The target is a Maf-like protein from Triticeae, possibly a single domain of it: DTWNPRKQQDYLTASDQSLRTVQNPQLSSAREEPDMASSSNNSPSFKIILGSSSPARRAILSDMGYEFATMSADIDERAIRREKPEELVKALAEAKADAIKLNLVDGCADRDIRDPPTLLITSDQVVVSKGVIRERPRSMEEAREFIKAYSGDRALAVNYVLLTNLSTGATKGGWDIPEICFHHIPVEFIEEVVKEGDMTCVAGGLKLTHPSVLPFIKELVGTADGVRGLPRELTEKLIRESLEVNS

The starting design is a minibinder of 71 residues: MREELREIIRELERMLENGDISEELRDQLSNLLKRVRYILANAGSRDLEKDLKHVNIAFRVLRRMFRREVQ

Structure prediction before any mutation:
Amino acid sequence: DTWNPRKQQDYLTASDQSLRTVQNPQLSSAREEPDMASSSNNSPSFKIILGSSSPARRAILSDMGYEFATMSADIDERAIRREKPEELVKALAEAKADAIKLNLVDGCADRDIRDPPTLLITSDQVVVSKGVIRERPRSMEEAREFIKAYSGDRALAVNYVLLTNLSTGATKGGWDIPEICFHHIPVEFIEEVVKEGDMTCVAGGLKLTHPSVLPFIKELVGTADGVRGLPRELTEKLIRESLEVNS
Amino acid sequence: MREELREIIRELERMLENGDISEELRDQLSNLLKRVRYILANAGSRDLEKDLKHVNIAFRVLRRMFRREVQ
Repeated sequence: DTWNPRKQQDYLTASDQSLRTVQNPQLSSAREEPDMASSSNNSPSFKIILGSSSPARRAILSDMGYEFATMSADIDERAIRREKPEELVKALAEAKADAIKLNLVDGCADRDIRDPPTLLITSDQVVVSKGVIRERPRSMEEAREFIKAYSGDRALAVNYVLLTNLSTGATKGGWDIPEICFHHIPVEFIEEVVKEGDMTCVAGGLKLTHPSVLPFIKELVGTADGVRGLPRELTEKLIRESLEVNS
Repeated sequence: MREELREIIRELERMLENGDISEELRDQLSNLLKRVRYILANAGSRDLEKDLKHVNIAFRVLRRMFRREVQ
């Protein structure tokens, strides 16, 4: 049960000027994260690794006030298939955690992940529209099909967030499933968005918080951060629960 | 780039004062207006050329829809 996160240690020490570590439960009364469920903002009672290459997830976790390192999980997501979207995103988040744990074992000193303990966050999201699971589109034509399916209808952003305590091996996870209701989306807008390309390279084929898309959202049941890929309240709850088991 | 965003705001405000447009279009115009105002208020920390490009995609489409509805 020895972990050697030398890569993480070097990152944390080299670039920590711009990040905060979160420590045992203090507090949070000041301007730091209000209601910090992690119970500490000022000292390193634990470290975080975000196991995601998603810029949106990085931005959300940073806005929540956490200091963290990032790692990407290089898994073949297409090889993991489940019929139910909830099961699929859970399996994908677990596979990402497993892959990252293997990388950490290969290159890390035992002490770097145990003192203080390190929490690994992995997650996944698919969009469900008209009963169909919509992952990252494979082509421009598929992106068009996804966006046409949303027009005048609704979609679910099915998230799973997984916390792995690397010191104990314990995991905690949960689902967050916001619902997006769309106005009619004009075909000429669909063509412009798909041609541009930079907002269609995500699960569901459309960055829903992009300025050009927001006019076409009629209603959101849930939170914008959940739609972006990291549900804030669920993530804070899981962090807190993971630390209670550790302390 | 700021002046271009201000002009888009003025045009959206004029469209929203029209009482004959559908509730759907009114909501769409209002959503874009809120976003453009946000961009302008935060202009010092944003890439305005990129923001304006993206705003214009939606603006052109909504303006065409507006013209169609008020005929």

The binder lays its second and third helices across two stretches of the target, His183 to Glu196 and His210 to Ile217. Helix 2 runs past target His183 and over Pro211, Leu214, Pro215 and Phe216. Helix 3 covers target Pro186, Phe189 and Ser212, beside the acidic Glu188, Glu192 and Glu196. All complexes described here are models, and the binding outcomes are predictions drawn from them. Each step alters the binder and is compared with the reference, the best design up to that point.

The first step, p.Asp27Lys, gives a poorer predicted binder. Asp27, on helix 2, lies against target His183 and hydrogen bonds to it. The lysine variant cannot be placed reliably on the target, so there are no new contacts to read. Replacing a short hydrogen bond acceptor with a long cation plausibly spoils the pairing with the histidine. Asp27 stays.

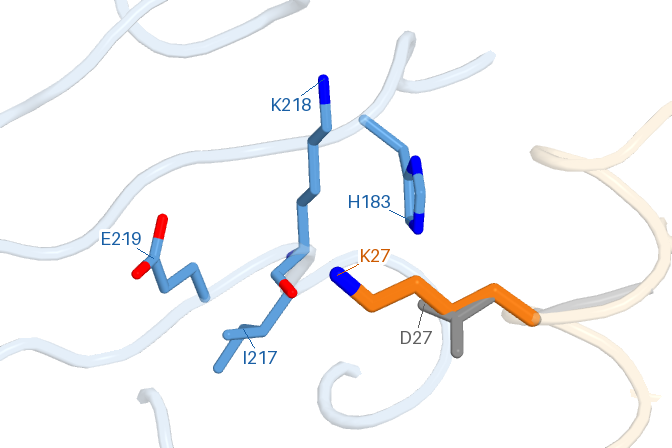
The site of p.Asp27Lys on the earlier pose, with the old side chain gray, the new one orange, and target His183, Ile217, Lys218 and Glu219 blue. Only one of the repeated predictions is pictured each time, with dashes for its possible hydrogen bonds; some don't hold up in repeat predictions, and the text doesn't count them.

Further along helix 2, p.Arg35Val brings a predicted gain and becomes the reference. The arginine rests on target Pro211 and Leu214, while valine touches only Leu214. The binder shifts, giving up the hydrogen bond from its Asn31 to the Leu214 backbone and the contact of its Leu62 with target Pro215. Since the design improves despite these losses, this nonpolar patch probably suits a hydrocarbon side chain better than a charged one.

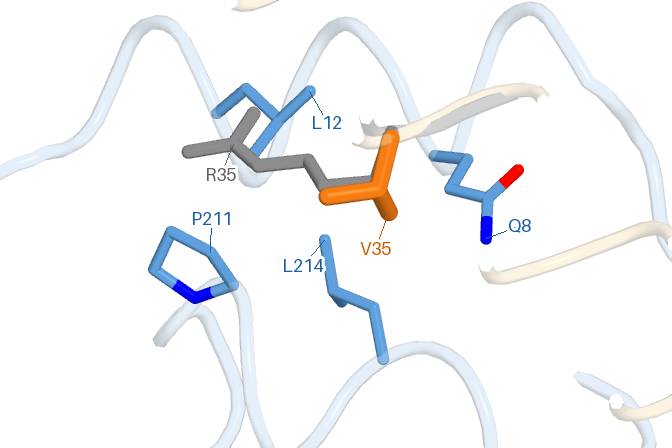
p.Arg35Val on the new pose, with target Gln8, Leu12, Pro211 and Leu214.

On helix 3, the predicted effect of p.His54Gly is positive, and it is carried forward. His54 sits against target His210 and hydrogen bonds to it, whereas glycine only grazes His210 and Ser212. The pose moves, and binder Tyr38 reaches target Asp16. Glycine usually costs a helix some stability, so the benefit may come from removing a ring that keeps the binder from settling. A modeled hydrogen bond is not always worth preserving.

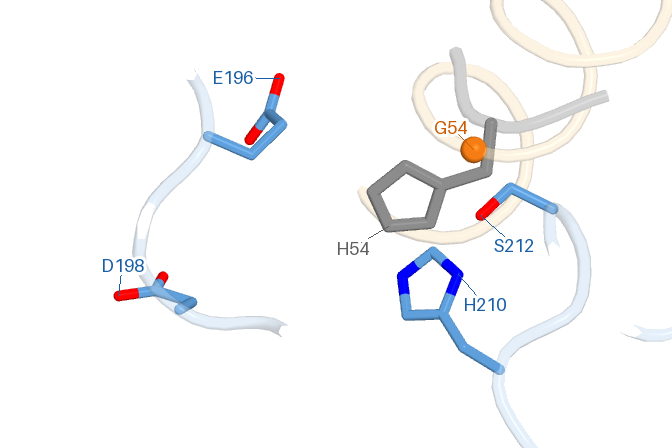
p.His54Gly beside target Glu196, Asp198, His210 and Ser212.

Next, p.Ser45Lys is predicted to be harmless but no real help, and the reference is unchanged. Ser45, in the loop between helices 2 and 3, just brushes target Asp16. Lysine finds no lasting partner, so the nearby opposite charge does not yield a salt bridge.

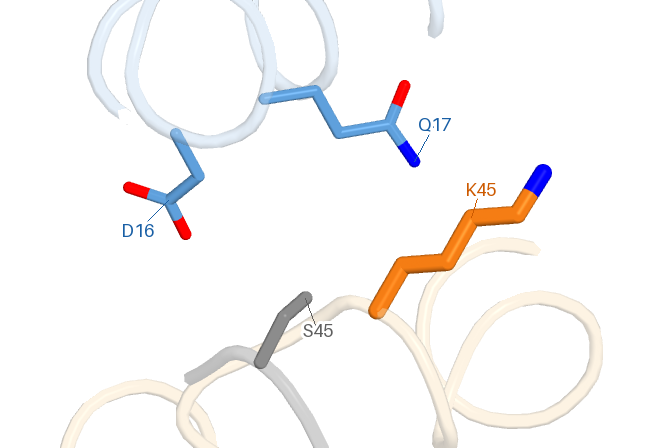
p.Ser45Lys in the binder loop, with target Asp16 and Gln17.

Made together on helix 2, p.Gln28Met and p.Asn31Ser give a better predicted binder, and both are kept. In the reference, Gln28 contacts target His183 and Phe216 and hydrogen bonds to the His184 backbone. Methionine gives up that bond but spans His183, Pro215 and Phe216. Serine retains the contact of Asn31 with target Pro215, without its hydrogen bonds to the backbone of Pro215 and Ile217. A flexible, nonpolar methionine seems well matched to these rings, but neither substitution is tested alone, so the credit belongs to the pair.

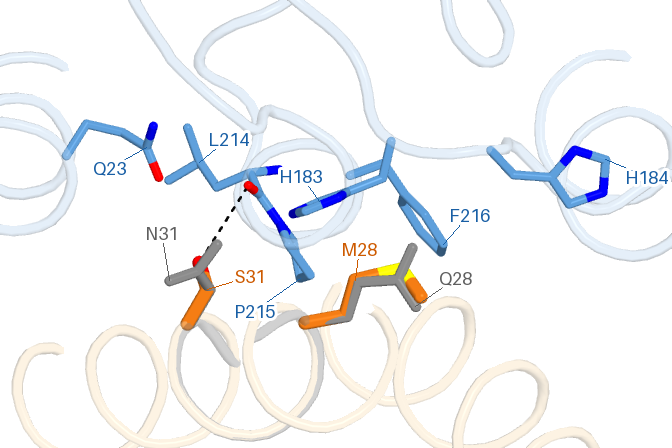
p.Gln28Met and p.Asn31Ser on the new pose, with target residues including His183, His184, Pro215 and Phe216.

With p.Leu32Ala comes a predicted loss, and leucine is retained. Alanine still touches target Pro215 from helix 2, as leucine does, but the neighboring binder Ser31 comes away from that proline. A lone methyl group presumably covers the ring less well.

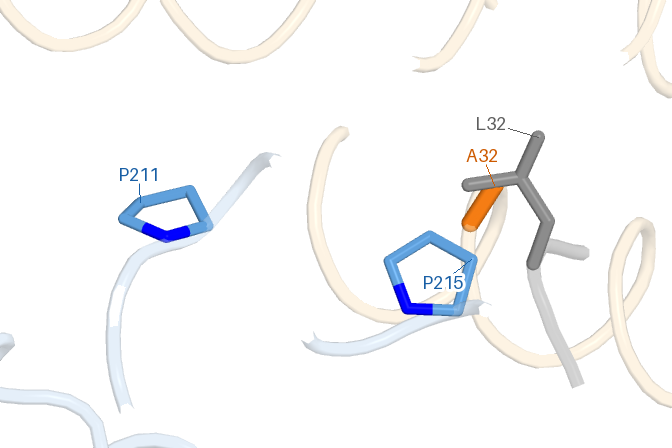
p.Leu32Ala opposite target Pro211 and Pro215.

The substitution p.Met28Trp is predicted to be harmful and is dropped. Tryptophan keeps the contacts with target His183 and Phe216, leaves Pro215, reaches His184 and Pro186, and hydrogen bonds to the His184 backbone. The binder moves, however, and its Glu24 loses hold of both histidines. Binder Ile57 trades target Glu192 for Ser212, and binder Tyr38 meets target Thr13. The bulky indole appears to win its own contacts at the expense of its neighbors.

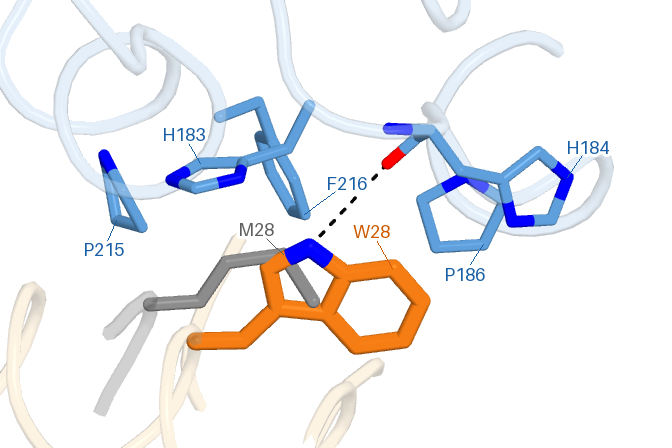
p.Met28Trp among target His183, His184, Pro186, Pro215 and Phe216.

Back at position 32, p.Leu32Ile has a negative predicted effect, so the reference stands. Both isomers lie on target Pro215, and although the pose shifts, the contacts do not explain the difference. Taken with the alanine result, it suggests that both the size and the shape of leucine matter here.

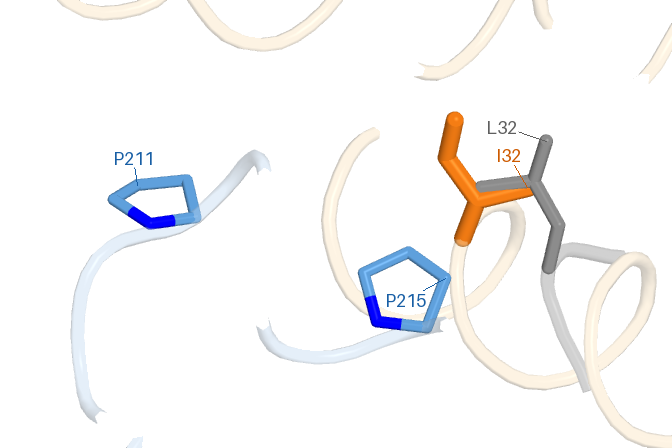
p.Leu32Ile with target Pro211 and Pro215.

The charge reversal p.Lys34Glu, on helix 2, leaves predicted binding essentially unchanged and is not adopted. Lys34 has no consistent partner in this reference, and glutamate merely skims target Gln8. In this pose, the position seems too peripheral for its charge to matter.

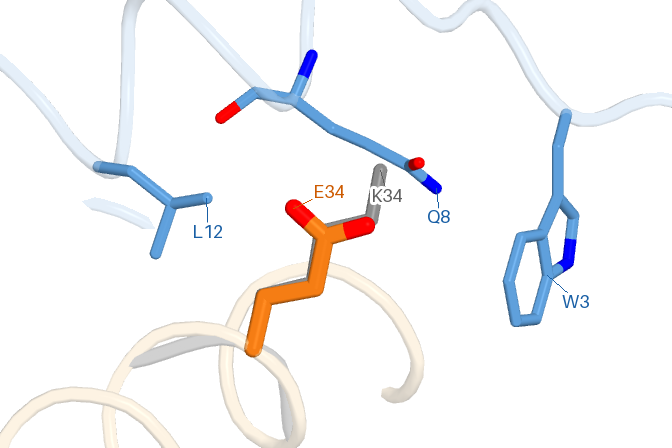
p.Lys34Glu on the new pose, near target Trp3, Gln8 and Leu12.

On helix 3, p.Leu62Lys produces a large predicted loss and is discarded. Leu62 sits against target Phe216, and with lysine the complex has no dependable pose. The likely cause is the cost of burying a charge, with no partner to offset it, in the nonpolar middle of the interface.

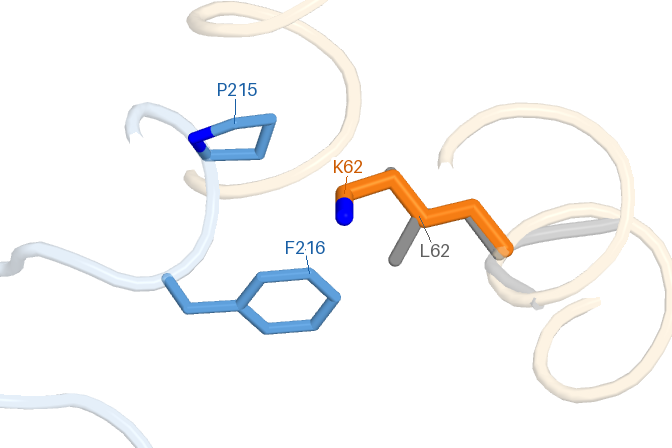
p.Leu62Lys on the earlier pose, facing target Pro215 and Phe216.

The step p.Asp27Leu makes a poorer predicted binder, and aspartate remains. Both side chains lie against target His183 in this comparison, so the contacts offer no clear explanation. With lysine also unfavorable, the histidine may prefer a small acidic neighbor.

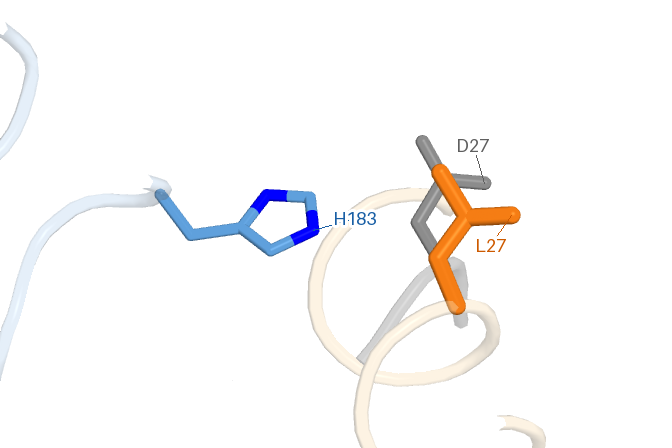
p.Asp27Leu next to target His183.

At position 35, p.Val35Phe is predicted to be helpful and gives the new reference. Valine by now contacts both Pro211 and Leu214 of the target. Phenylalanine holds these and extends to Trp3 and Thr13, near the start of the target chain. As the pose adjusts, binder Lys34, Ile57 and Ala58 gain contacts with target Trp3, Ser212 and Pro215 respectively, while binder Ser31 leaves Pro215. The aromatic ring seems to combine the nonpolar character of valine with enough reach to bridge two parts of the target.

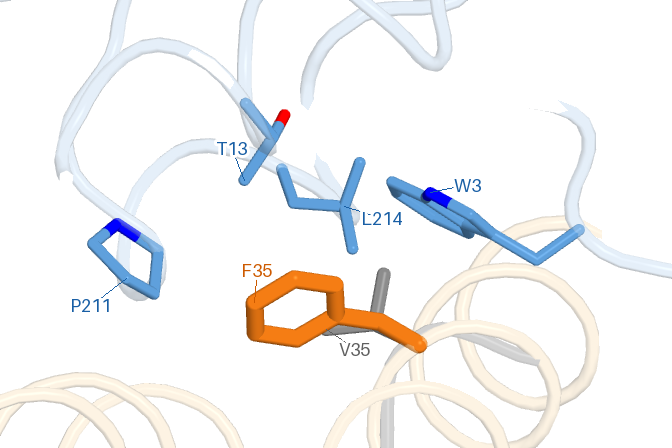
p.Val35Phe on the new pose, with target Trp3, Thr13, Pro211 and Leu214.

Near the start of helix 2, the predicted effect of p.Glu24Ile is strongly negative, and it is not kept. Glu24 leans on target His183 and hydrogen bonds to the His184 backbone. Isoleucine preserves the first contact but cannot form the bond. Binder Asp27 also parts from His183, and binder Lys34 from target Trp3, and a new salt bridge from binder Arg46 to target Asp16 does not compensate. The glutamate probably anchors this end of the helix.

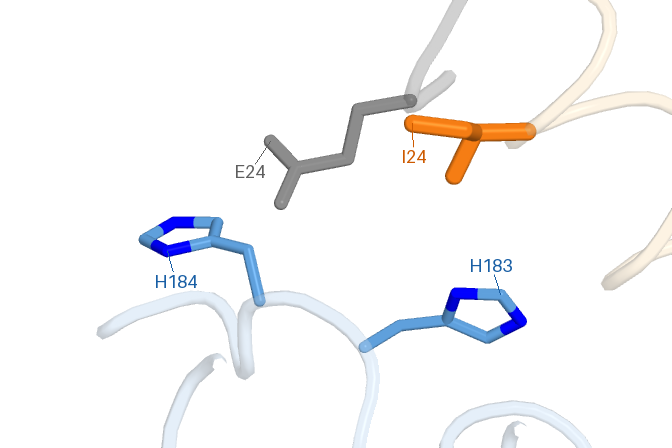
p.Glu24Ile beside target His183 and His184.

Shortening a helix 3 side chain with p.Ile57Val results in a predicted loss, so isoleucine stays. Ile57 touches target Phe189, Glu192, Glu196 and Ser212. Valine, one carbon smaller, keeps Phe189 and Ser212 but reaches neither glutamate. Acidic side chains have nonpolar stems, and covering these may be part of what isoleucine contributes.

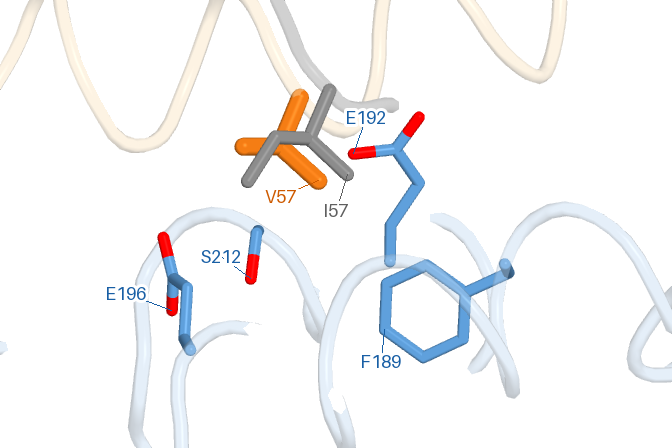
p.Ile57Val among target Phe189, Glu192, Glu196 and Ser212.

The pair p.Asp27Ser and p.Phe35Leu is predicted to be harmful, and neither is carried forward. Serine keeps a hydrogen bond to target His183 but no longer nestles against it. Leucine holds target Pro211 and Leu214 but falls short of Trp3 and Thr13. In the shifted pose, binder Lys34 leaves Trp3, and binder Ala58 and Leu62 leave target Pro215. Binder Ser31 and Lys53 pick up target Pro215 and Glu196, and binder Arg64 forms a salt bridge with target Glu188, without making up the difference. Losing the aromatic bridge is a plausible cause, but the serine may share the blame.

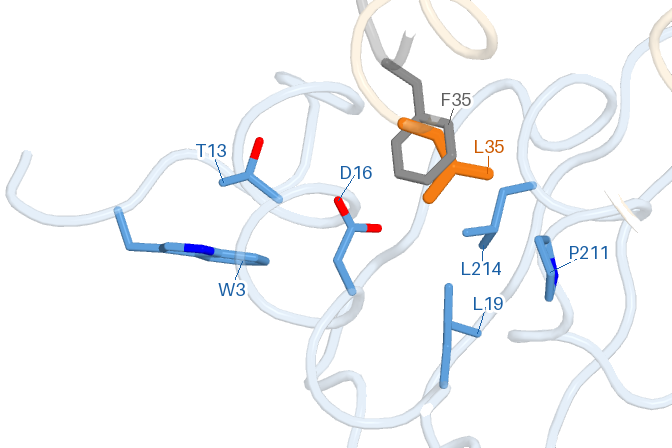
p.Phe35Leu with target Trp3, Thr13, Asp16, Leu19, Pro211 and Leu214.

With p.Glu24His, the design is a far poorer predicted binder, and the reference holds. Histidine makes only glancing contact with target His183 and lacks the bond to the His184 backbone, while binder Lys34 again loses target Trp3. A polar and a nonpolar replacement both forfeit that bond, which suggests that the reach and acceptor chemistry of glutamate are what count.

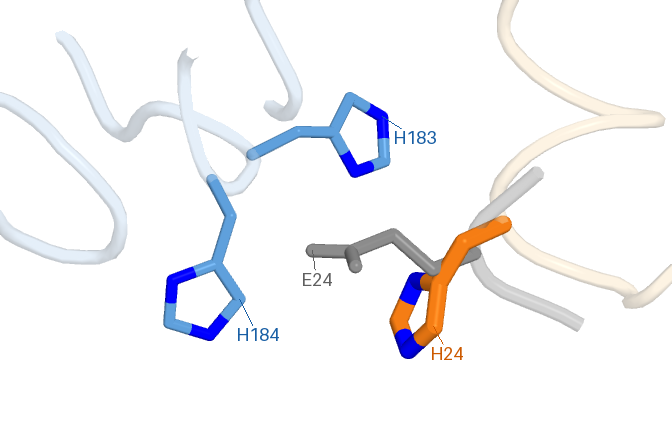
p.Glu24His beside target His183 and His184.

The best design overall carries p.Gln28Met, p.Asn31Ser, p.Arg35Phe (by way of valine) and p.His54Gly. It is a far better predicted binder than the start, with a confidently modeled interface. Its sequence is: MREELREIIRELERMLENGDISEELRDMLSSLLKFVRYILANAGSRDLEKDLKGVNIAFRVLRRMFRREVQ

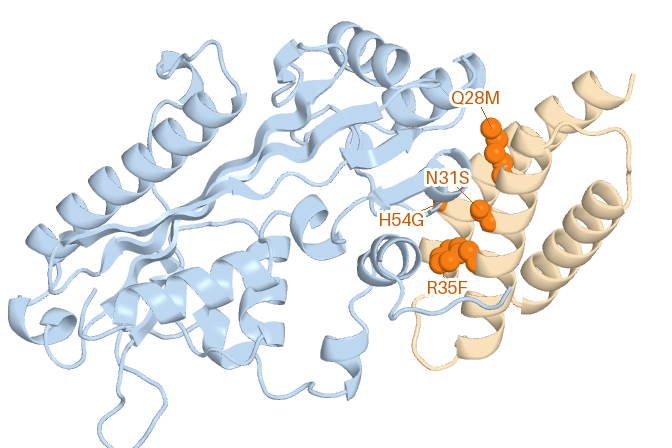
The whole final complex, with the target pale blue, the binder pale orange, and side chains that differ from the start as orange spheres.

For this target, the predictions favor a nonpolar binder face with specific polar contacts at its edge. On helix 2, that means Glu24 bonded to the backbone of target His184 and Asp27 beside target His183. Met28, supported together with Ser31, joins Leu32 in covering target Pro215, and an aromatic Phe35 links target Pro211 and Leu214 to Trp3 and Thr13.

On helix 3, they favor glycine over histidine at position 54, the full length of Ile57 between target Phe189 and the nearby glutamates, and a nonpolar Leu62 on target Pro215 and Phe216. In the final model, binder Val61 and Met65 also cover target Pro186, and binder Lys53 and Arg60 form salt bridges with target Glu196 and Glu192, though no step tests these positions.

The predictions argue against replacing the acids at binder positions 24 and 27, placing positive charge at 35 or 62, crowding 28 with tryptophan, shrinking 32 or 57, and changing the branching at 32. The charge changes tried at 34 and 45 bring no predicted benefit.